The target was a bacterial MPN domain-containing protein.

Target sequence: MRGRMQEHFFALLLDGRHALRGERLVSVGTLGQSLVHPREVFGPAVRESAAAVIVAHNHPSGDPTPSPQDVEVTRRLLEVSHVVGIPLLDHVVTSDDAWVSMRERVPGLEFGGAT

Starting nanobody, numbered sequentially along the chain: QVQLVESGGGLVQAGGSLRLSCAASGRTDRLLTIGWFRQAPGKEREIVGAINIKIGTTYYADSVRGRVTISRDYAQNTVYLQMNSLKPEDTAVYYCAATARFPFRYENAEGEFDYWGQGTQVTVSS

The two are predicted to dock like this:
């Protein structure tokens, strides 16, 4: 994965025991609000009867610190998760050598599921 | 069904290195987390570290942090535990374990793991 210039955004669809039901590539390219639409995460989650979702994306720069755009995208996903009743459990930002859990590191995001 | 087979254990001198392998077979497409555990004589089984095989994130227990690395070979469906700077205190039976779940807390995560290997002995002599 080293040498990739683009961000890849994934959704992991989980069942009631938080076991993996499926994974979906949601977006490739720079992550703005228009590139990661909640329907691309929660559409499949509803169709697959997922009980919960985790999302993840990489930073090609090597710095997994969440950007302001990452936070805003996550806030939008959390709003939709509450409406559809499918908890978003975490947003994990990765790089080749490191990762950050937004659930753990970004105050003010109200992730669902077990604490 | 998922089957896990550990290999690579043995006798090593203090300060040496070993690489353990965990080969997974069967219905592995839904696995999310593979963990390494160890049990020393007279002690409870404890986590060494874990890898989320879909996202690539890793966890390491404090007792081994900086001395171990977990990695994955996607082509062979195998997870490795590289252990360096081994101490006599690292002597234990090492187990590979797997789950389809996402453990949020690894310190007490043994109950989250549904599939277990039979273990491989690592002995570190002084």
């Amino acid at each position: 994965m080293r040498g990739r210039m683009q961000e890849h955004f994934f959704a992991l669809l989980l069942d009631g025991r938080h076991a993996l039901r499926g994974e979906r590539l949601v977006s490739v390219g720079t992550l703005g609000q228009s590139l990661v639409h909640p329907r691309e995460v929660f559409g499949p989650a509803v169709r697959e009867s997922a009980a919960a979702v985790i999302v993840a994306h990489n930073h090609p720069s090597g710095d997994p610190t969440p950007s302001p755009q990452d936070v805003e995208v996550t806030r939008r996903l959390l709003e939709v998760s509450h409406v559809v009743g499918i908890p978003l459990l975490d947003h994990v930002v990765t790089s080749d050598d490191a990762w950050v859990s937004m659930r753990e590191r970004v105050p003010g995001l109200e992730f669902g599921g077990a604490t | 069904q998922v089957q896990l087979v550990e290999s690579g254990g043995g006798l090593v001198q203090a300060g040496g290195s070993l690489r353990l392998s965990c080969a997974a077979s069967g219905r592995t497409d839904r696995l999310l987390t593979i963990g390494w555990f160890r049990q020393a004589p007279g002690k409870e089984r404890e986590i060494v570290g874990a890898i989320n095989i879909k996202i690539g994130t890793t966890y390491y227990a404090d007792s081994v942090r900086g001395r171990v690395t977990i990695s994955r070979d996607y082509a062979q469906n195998t997870v490795y535990l590289q252990m360096n700077s081994l101490k006599p205190e690292d002597t234990a039976v090492y187990y590979c374990a797997a789950t389809a779940r996402f453990p949020f807390r690894y310190e007490n995560a043994e109950g989250e793991f549904d599939y277990w290997g039979q273990g491989t002995q690592v002995t570190v002599s002084s």

Every structure described here, and every gain or loss in binding, is a computational estimate rather than a measurement.

Against the starting nanobody, the design with A100S, F102Y and E110A in CDR3 likely won on binding, and it became the reference. S100 kept the main-chain hydrogen bond to target L20 but gave up alanine's contact with target A19. Y102 rested against target I54, as phenylalanine had, and added a main-chain hydrogen bond to target H18. Position 110 made no lasting contact either way. Closer backbone pairing with this target loop may explain the gain, though no single change could be credited.

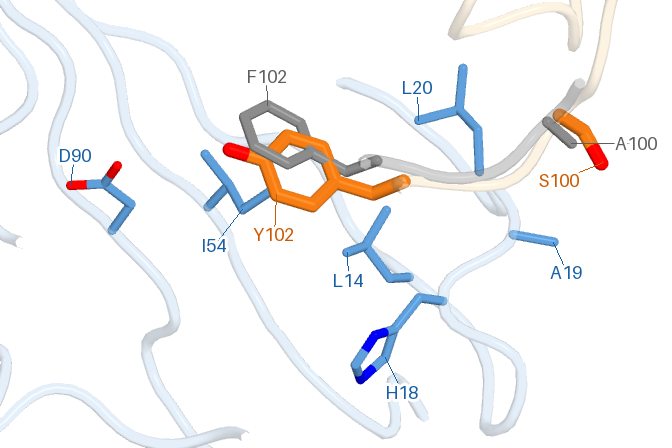
Binder changes F102Y and A100S near target H18, A19, L20 and I54, with old side chains gray, new ones orange and target residues blue. Dashes in these pictures mark polar contacts in a single prediction; the text follows the consensus of the predictions, so the two can differ.

With K54Y, G56D and Y102I, predicted binding worsened sharply, and no reliable complex emerged. In the reference, K54 of CDR2 lay against target L20 and formed a salt bridge with target E23, which tyrosine could not reproduce. Aspartate replaced a flexible glycine at the edge of target W99, and isoleucine removed the ring that met target I54. Any of these could have contributed.

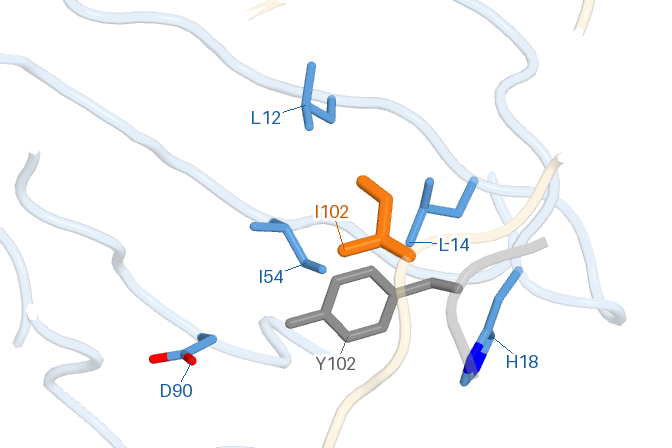
Binder change Y102I near target L12, L14, H18 and I54.

The L31Y, R101E and F104L variant lost much of its predicted affinity and could not be placed dependably on the target. Binder R101 had lain along target R17, H18 and A19, so glutamate might have seemed a remedy for the neighboring positive charges. It is shorter than arginine, however, and may have covered the loop less well. The design also enlarged L31, which only grazed target L20, and shrank F104, which met target H18 and L89.

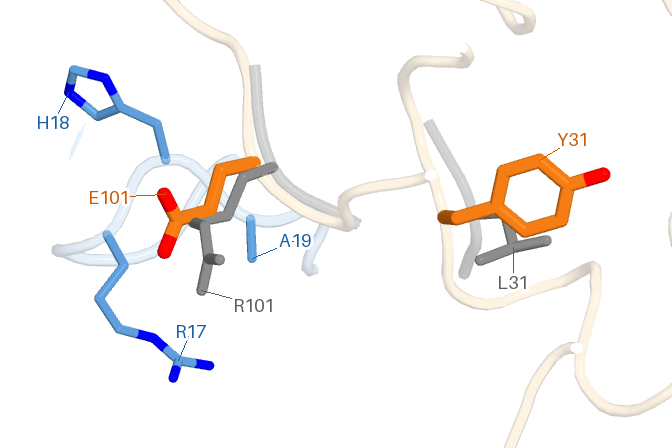
Binder changes R101E and L31Y with target R17, H18 and A19.

Consider D29Y, G56S and Y102V. Relative to the reference, computed affinity was greatly lowered, and the binding mode was uncertain. Binder D29 and G56 had only brushed target L20 and W99, respectively. Y102 had been more deeply involved, and a short, branched valine may have failed to reach target I54, although the other changes could not be excluded.

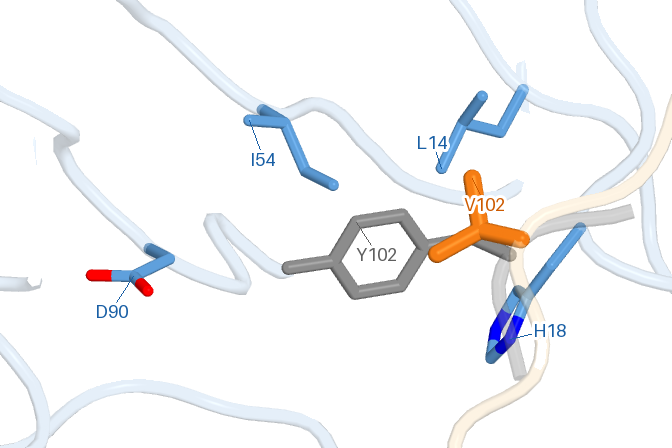
Binder change Y102V near target L14, H18, I54 and D90.

Versus the reference, the design with K54M, T58V and R101D was predicted to bind far worse, with no trustworthy docking. Methionine could imitate the hydrocarbon stem of binder K54 beside target L20, but not its charge opposite target E23. Aspartate offered little of the reach of R101 along the target loop, while T58 had been marginal to target W99. Once more, an acid at 101 brought no evident rescue.

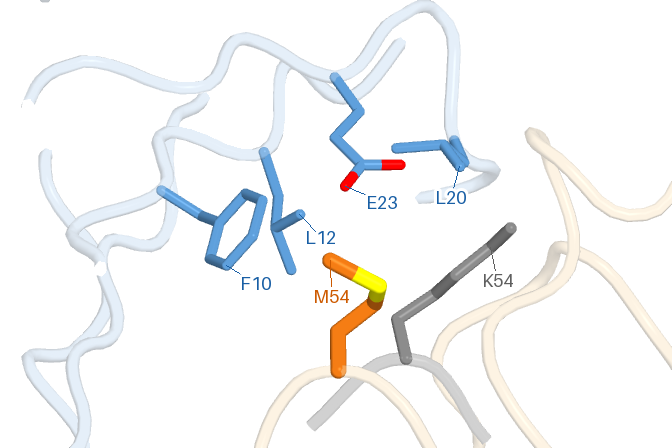
Binder change K54M near target F10, L12, L20 and E23.

Against the reference, D29Y, Y102I and F104L together likely lost on binding. Here the complex could still be modelled. Binder I102 kept the main-chain bond to target H18 but lost target I54, while L104 lost target L89 and only skimmed H18. Y29 remained as peripheral to target L20 as aspartate had been, and binder K54 ceased to rest on L20. The backbone bond thus survived without a ring at 102, and the thinner nonpolar contact plausibly explained the decline.

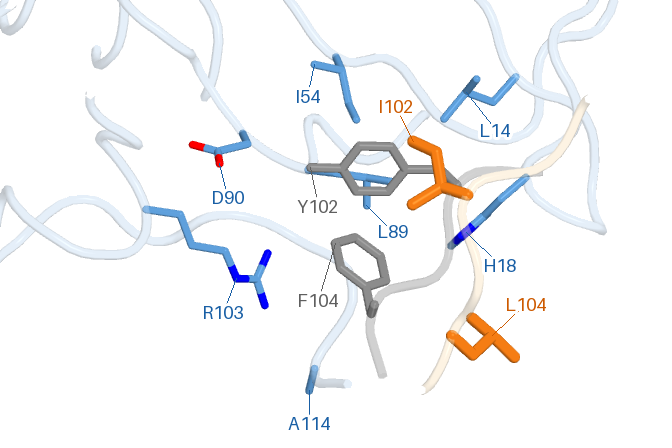
Binder changes Y102I and F104L near target H18, I54 and L89.

For R101W, F104D and R105N, all in CDR3, modelled binding worsened greatly, leaving no credible arrangement of the two proteins. Tryptophan put a rigid ring where flexible arginine had followed target R17 to A19. Aspartate put a charge where phenylalanine had met target H18 and L89, a potentially costly exchange beside a leucine. Binder R105 had made only glancing contact with target T115.

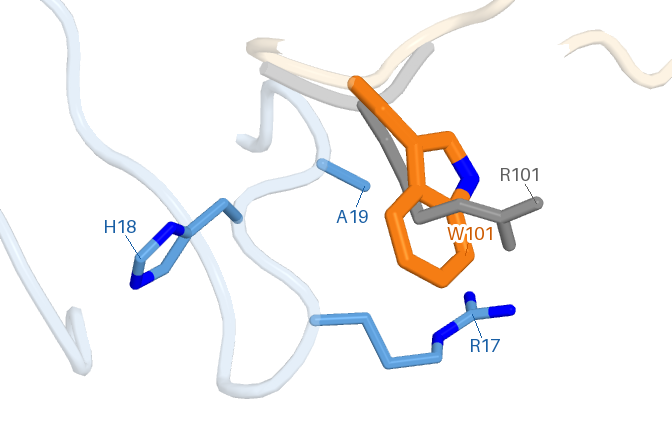
Binder change R101W beside target R17, H18 and A19.

The L31I, K54I and R101Y variant suffered a large loss of predicted affinity, and its position on the target was unresolved. The change at 31 was conservative and lay at the fringe of target L20. The others removed the lysine that paired with target E23 and the arginine that lined the loop around target H18. Their shared loss recalled the K54M design, but again their effects could not be separated.

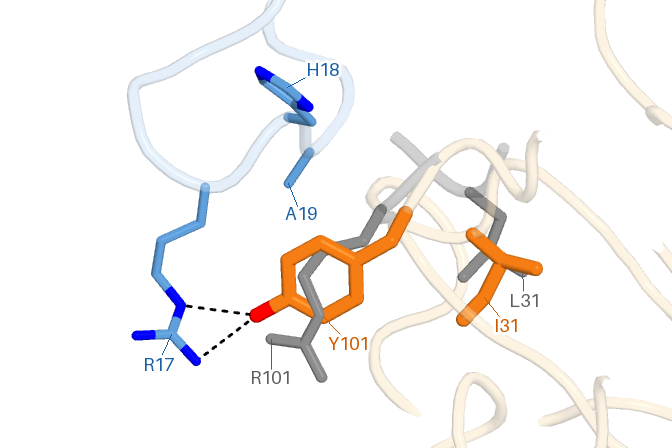
Binder changes R101Y and L31I with target R17, H18 and A19.

Consider R30E, F104Y and R105Y. Expected affinity fell far below that of the reference, and no convincing complex was found. R30 in CDR1 had leaned on target R21 and hydrogen-bonded to its backbone, a role glutamate was poorly equipped to inherit. The tyrosines added a hydroxyl near target L89 and a ring near target T115. Which change mattered remained unclear.

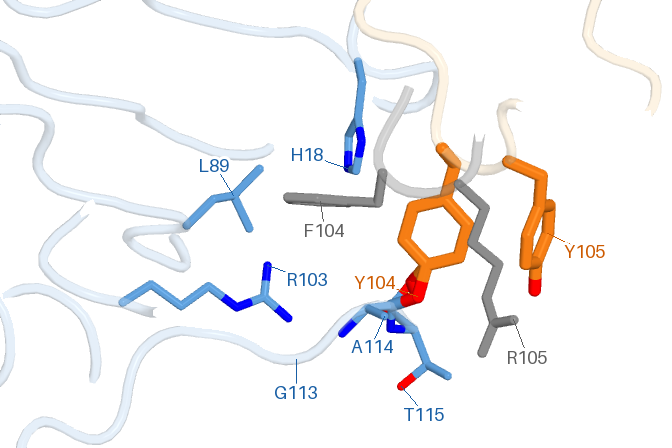
Binder changes F104Y and R105Y near target H18, L89, R103 and T115.

Versus the reference, L32V alone was predicted to bind far worse and gave no dependable binding mode. This CDR1 leucine had nestled against target L20. Valine is also nonpolar, but it is shorter and branches closer to the backbone. Because the change was isolated, it pointed to a need for leucine's reach or shape, either to meet L20 or to support the neighboring binder loops.

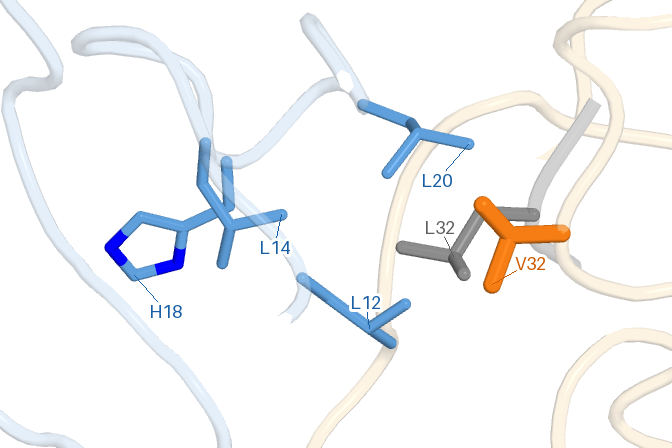
Binder change L32V near target L12, L14, H18 and L20.

Against the reference, R30G, F104L and G111D likely won on binding, and all were carried into the new reference. Binder G30 gave up the interactions with target R21 and merely brushed L20. L104 kept contact with target H18 and exchanged L89 for G113, while position 111 stayed clear of the target. These contacts did not readily explain the gain. They did show that R30 was dispensable here, and that F104L, present in earlier losing designs, could be accommodated.

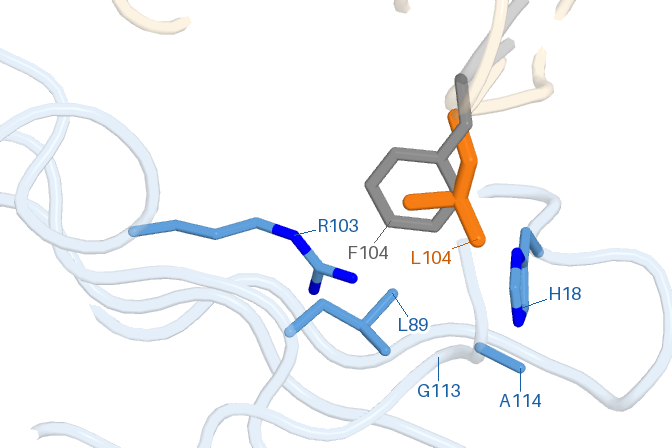
Binder change F104L near target H18, L89, R103 and G113.

With S100W, R101S and L104F, predicted binding worsened steeply, and the nanobody had no well-defined placement. Tryptophan added great bulk where the binder's main chain bonded to target L20, and serine removed most of the side chain that covered target H18 and A19. Phenylalanine at 104 had been tolerated earlier, so suspicion fell more on the other changes.

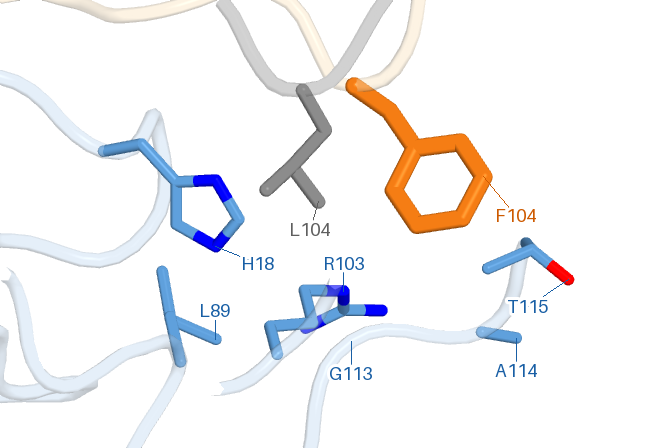
Binder change L104F, laid onto the reference pose, near target H18, L89, R103 and G113.

The S100F, Y102M and L104H variant lost heavily in computed affinity, with no reliable structure for the complex. It introduced a ring beside the backbone bond to target L20, removed the ring against target I54, and placed a more polar residue by target H18 and G113. Together these may have disturbed the fit of CDR3 along the target loop.

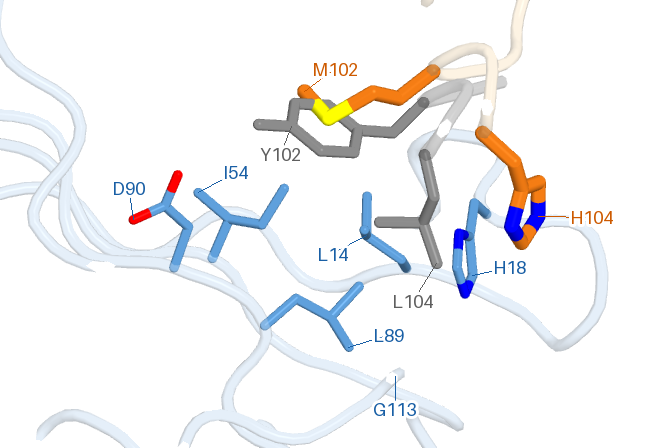
Binder changes Y102M and L104H near target L14, H18, I54 and G113.

Consider I55Y, T57P and Y102S. Predicted affinity was lowered by a wide margin, and the docking was indeterminate. In CDR2, I55 had fitted against target L12, A56 and V92, and T57 against target V92 and W99, all nonpolar strand residues. Tyrosine may have crowded this surface, and proline may have distorted the binder's backbone. Serine at 102 also left little to cover target I54.

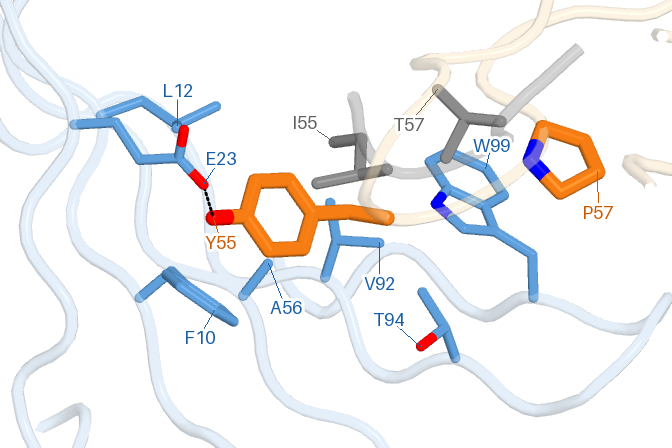
Binder changes I55Y and T57P near target L12, A56, V92 and W99.

Versus the reference, the design with L32A, S100R and R105K was predicted to bind far worse, although its contacts could still be read. Binder A32 no longer reached target L20. R100 lost the main-chain bond to L20 and only skirted target H18 to L20, while binder I55 lost target A56. New contacts did not compensate: K105 settled against target T115, Y102 against target L12 and L14, and L104 against target L89. As with L32V, a weakened hold on L20 was a plausible cause.

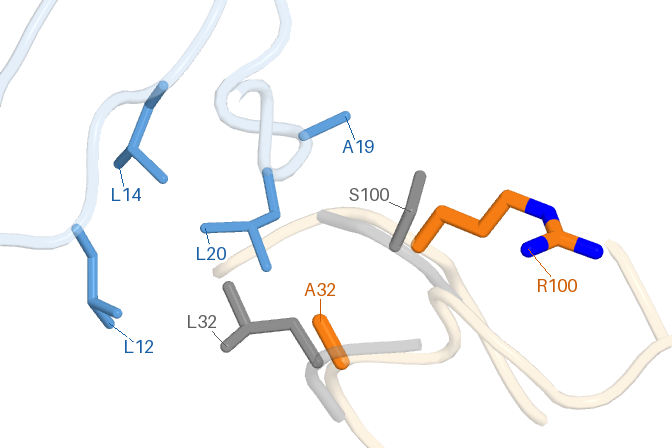
Binder changes S100R and L32A near target L12, L14, A19 and L20.

Against the reference, Y102F, L104F and D111G likely lost on binding by a large margin, yielding no credible complex. Each restored a starting residue, at 102 beside target I54, at 104 beside target H18 and G113, and at 111 away from the interface. The result differed from the first improved design only in having G30 and F102. The tyrosine hydroxyl may therefore have mattered, or the phenylalanines may have worked only while R30 was present.

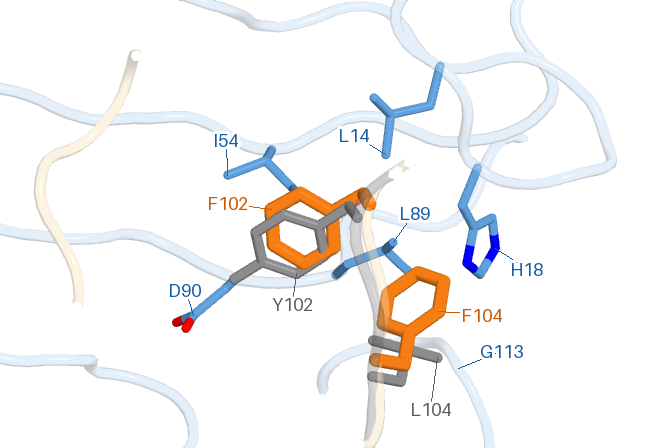
Binder changes L104F and Y102F, laid onto the reference pose, near target H18, I54, L89 and G113.

With P103L alone, predicted binding improved, and this design became the reference. Neither proline nor leucine at this CDR3 position made sustained contact with the target, but the neighboring residues shifted. Binder Y102 gained target L14, and L104 traded target H18 for the helix residue R103. Releasing proline's backbone constraint probably let the loop settle more favorably.

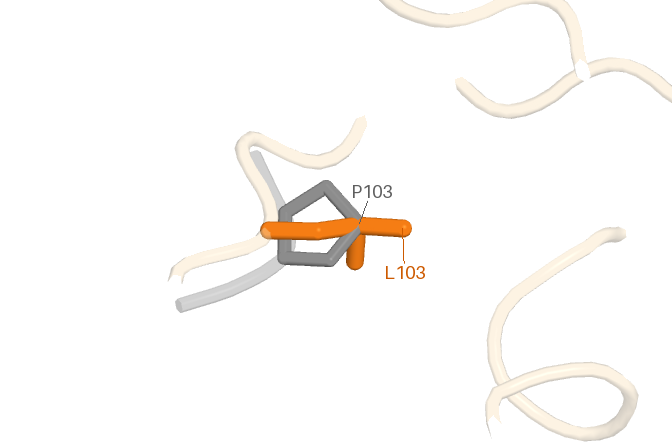
Binder change P103L, with no target residue close enough to be drawn.

The K54R, T58M and S100H variant lost predicted affinity and was not retained. Binder R54 preserved the salt bridge to target E23 but lay against target L20, whereas lysine in this reference lay against L12. M58 stayed marginal to target W99, and H100 kept the main-chain bond to L20, so a larger residue there did not inevitably break it. With so much preserved, the contacts gave no clear reason for the loss.

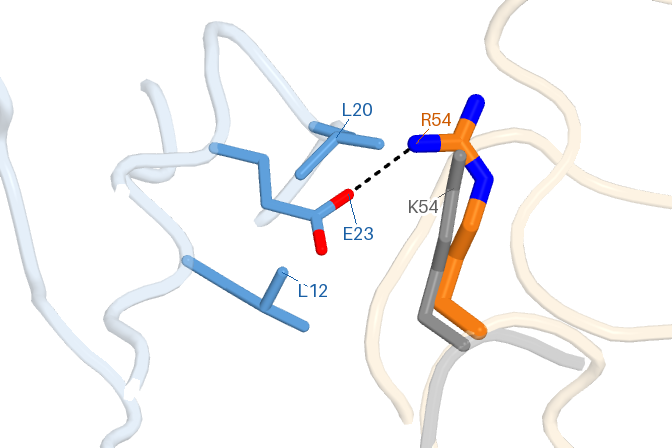
Binder change K54R near target L12, L20 and E23.

The best design overall was the one completed by P103L. It carried R30G, A100S, F102Y, P103L, F104L, E110A and G111D, had a confidently modelled interface, and was predicted to bind far better than the starting nanobody.

Final sequence: QVQLVESGGGLVQAGGSLRLSCAASGRTDGLLTIGWFRQAPGKEREIVGAINIKIGTTYYADSVRGRVTISRDYAQNTVYLQMNSLKPEDTAVYYCAATSRYLLRYENAADEFDYWGQGTQVTVSS

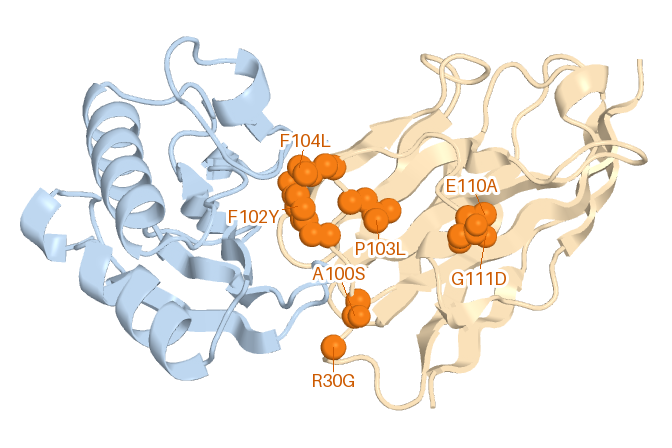
The whole final complex, with the target pale blue, the binder pale orange and side chains that differ from the start as orange spheres.

The predictions favored a binder whose CDR3 paired its backbone with the target loop, through position 100 to target L20 and position 102 to target H18. The preferred side chains were a small serine at 100, a long arginine at 101 along target R17 to A19 despite the like charge, and tyrosine at 102 against target L14 and I54. Leucine in place of proline at 103 helped indirectly, with L104 meeting target R103 and G113, and R105 meeting target T115. In CDR2, the predictions favored lysine at 54 for the salt bridge to target E23, and the compact I55 and T57 for the nonpolar surface of target L12, A56, V92 and W99.

The clearest thing to avoid was shortening binder L32, since valine alone caused a large predicted loss. Designs also fared poorly when they enlarged position 100, replaced R101 or Y102, removed the charge at 54, or put a polar residue at 104. Those changes always came in combination, so they mark risks rather than individually established penalties.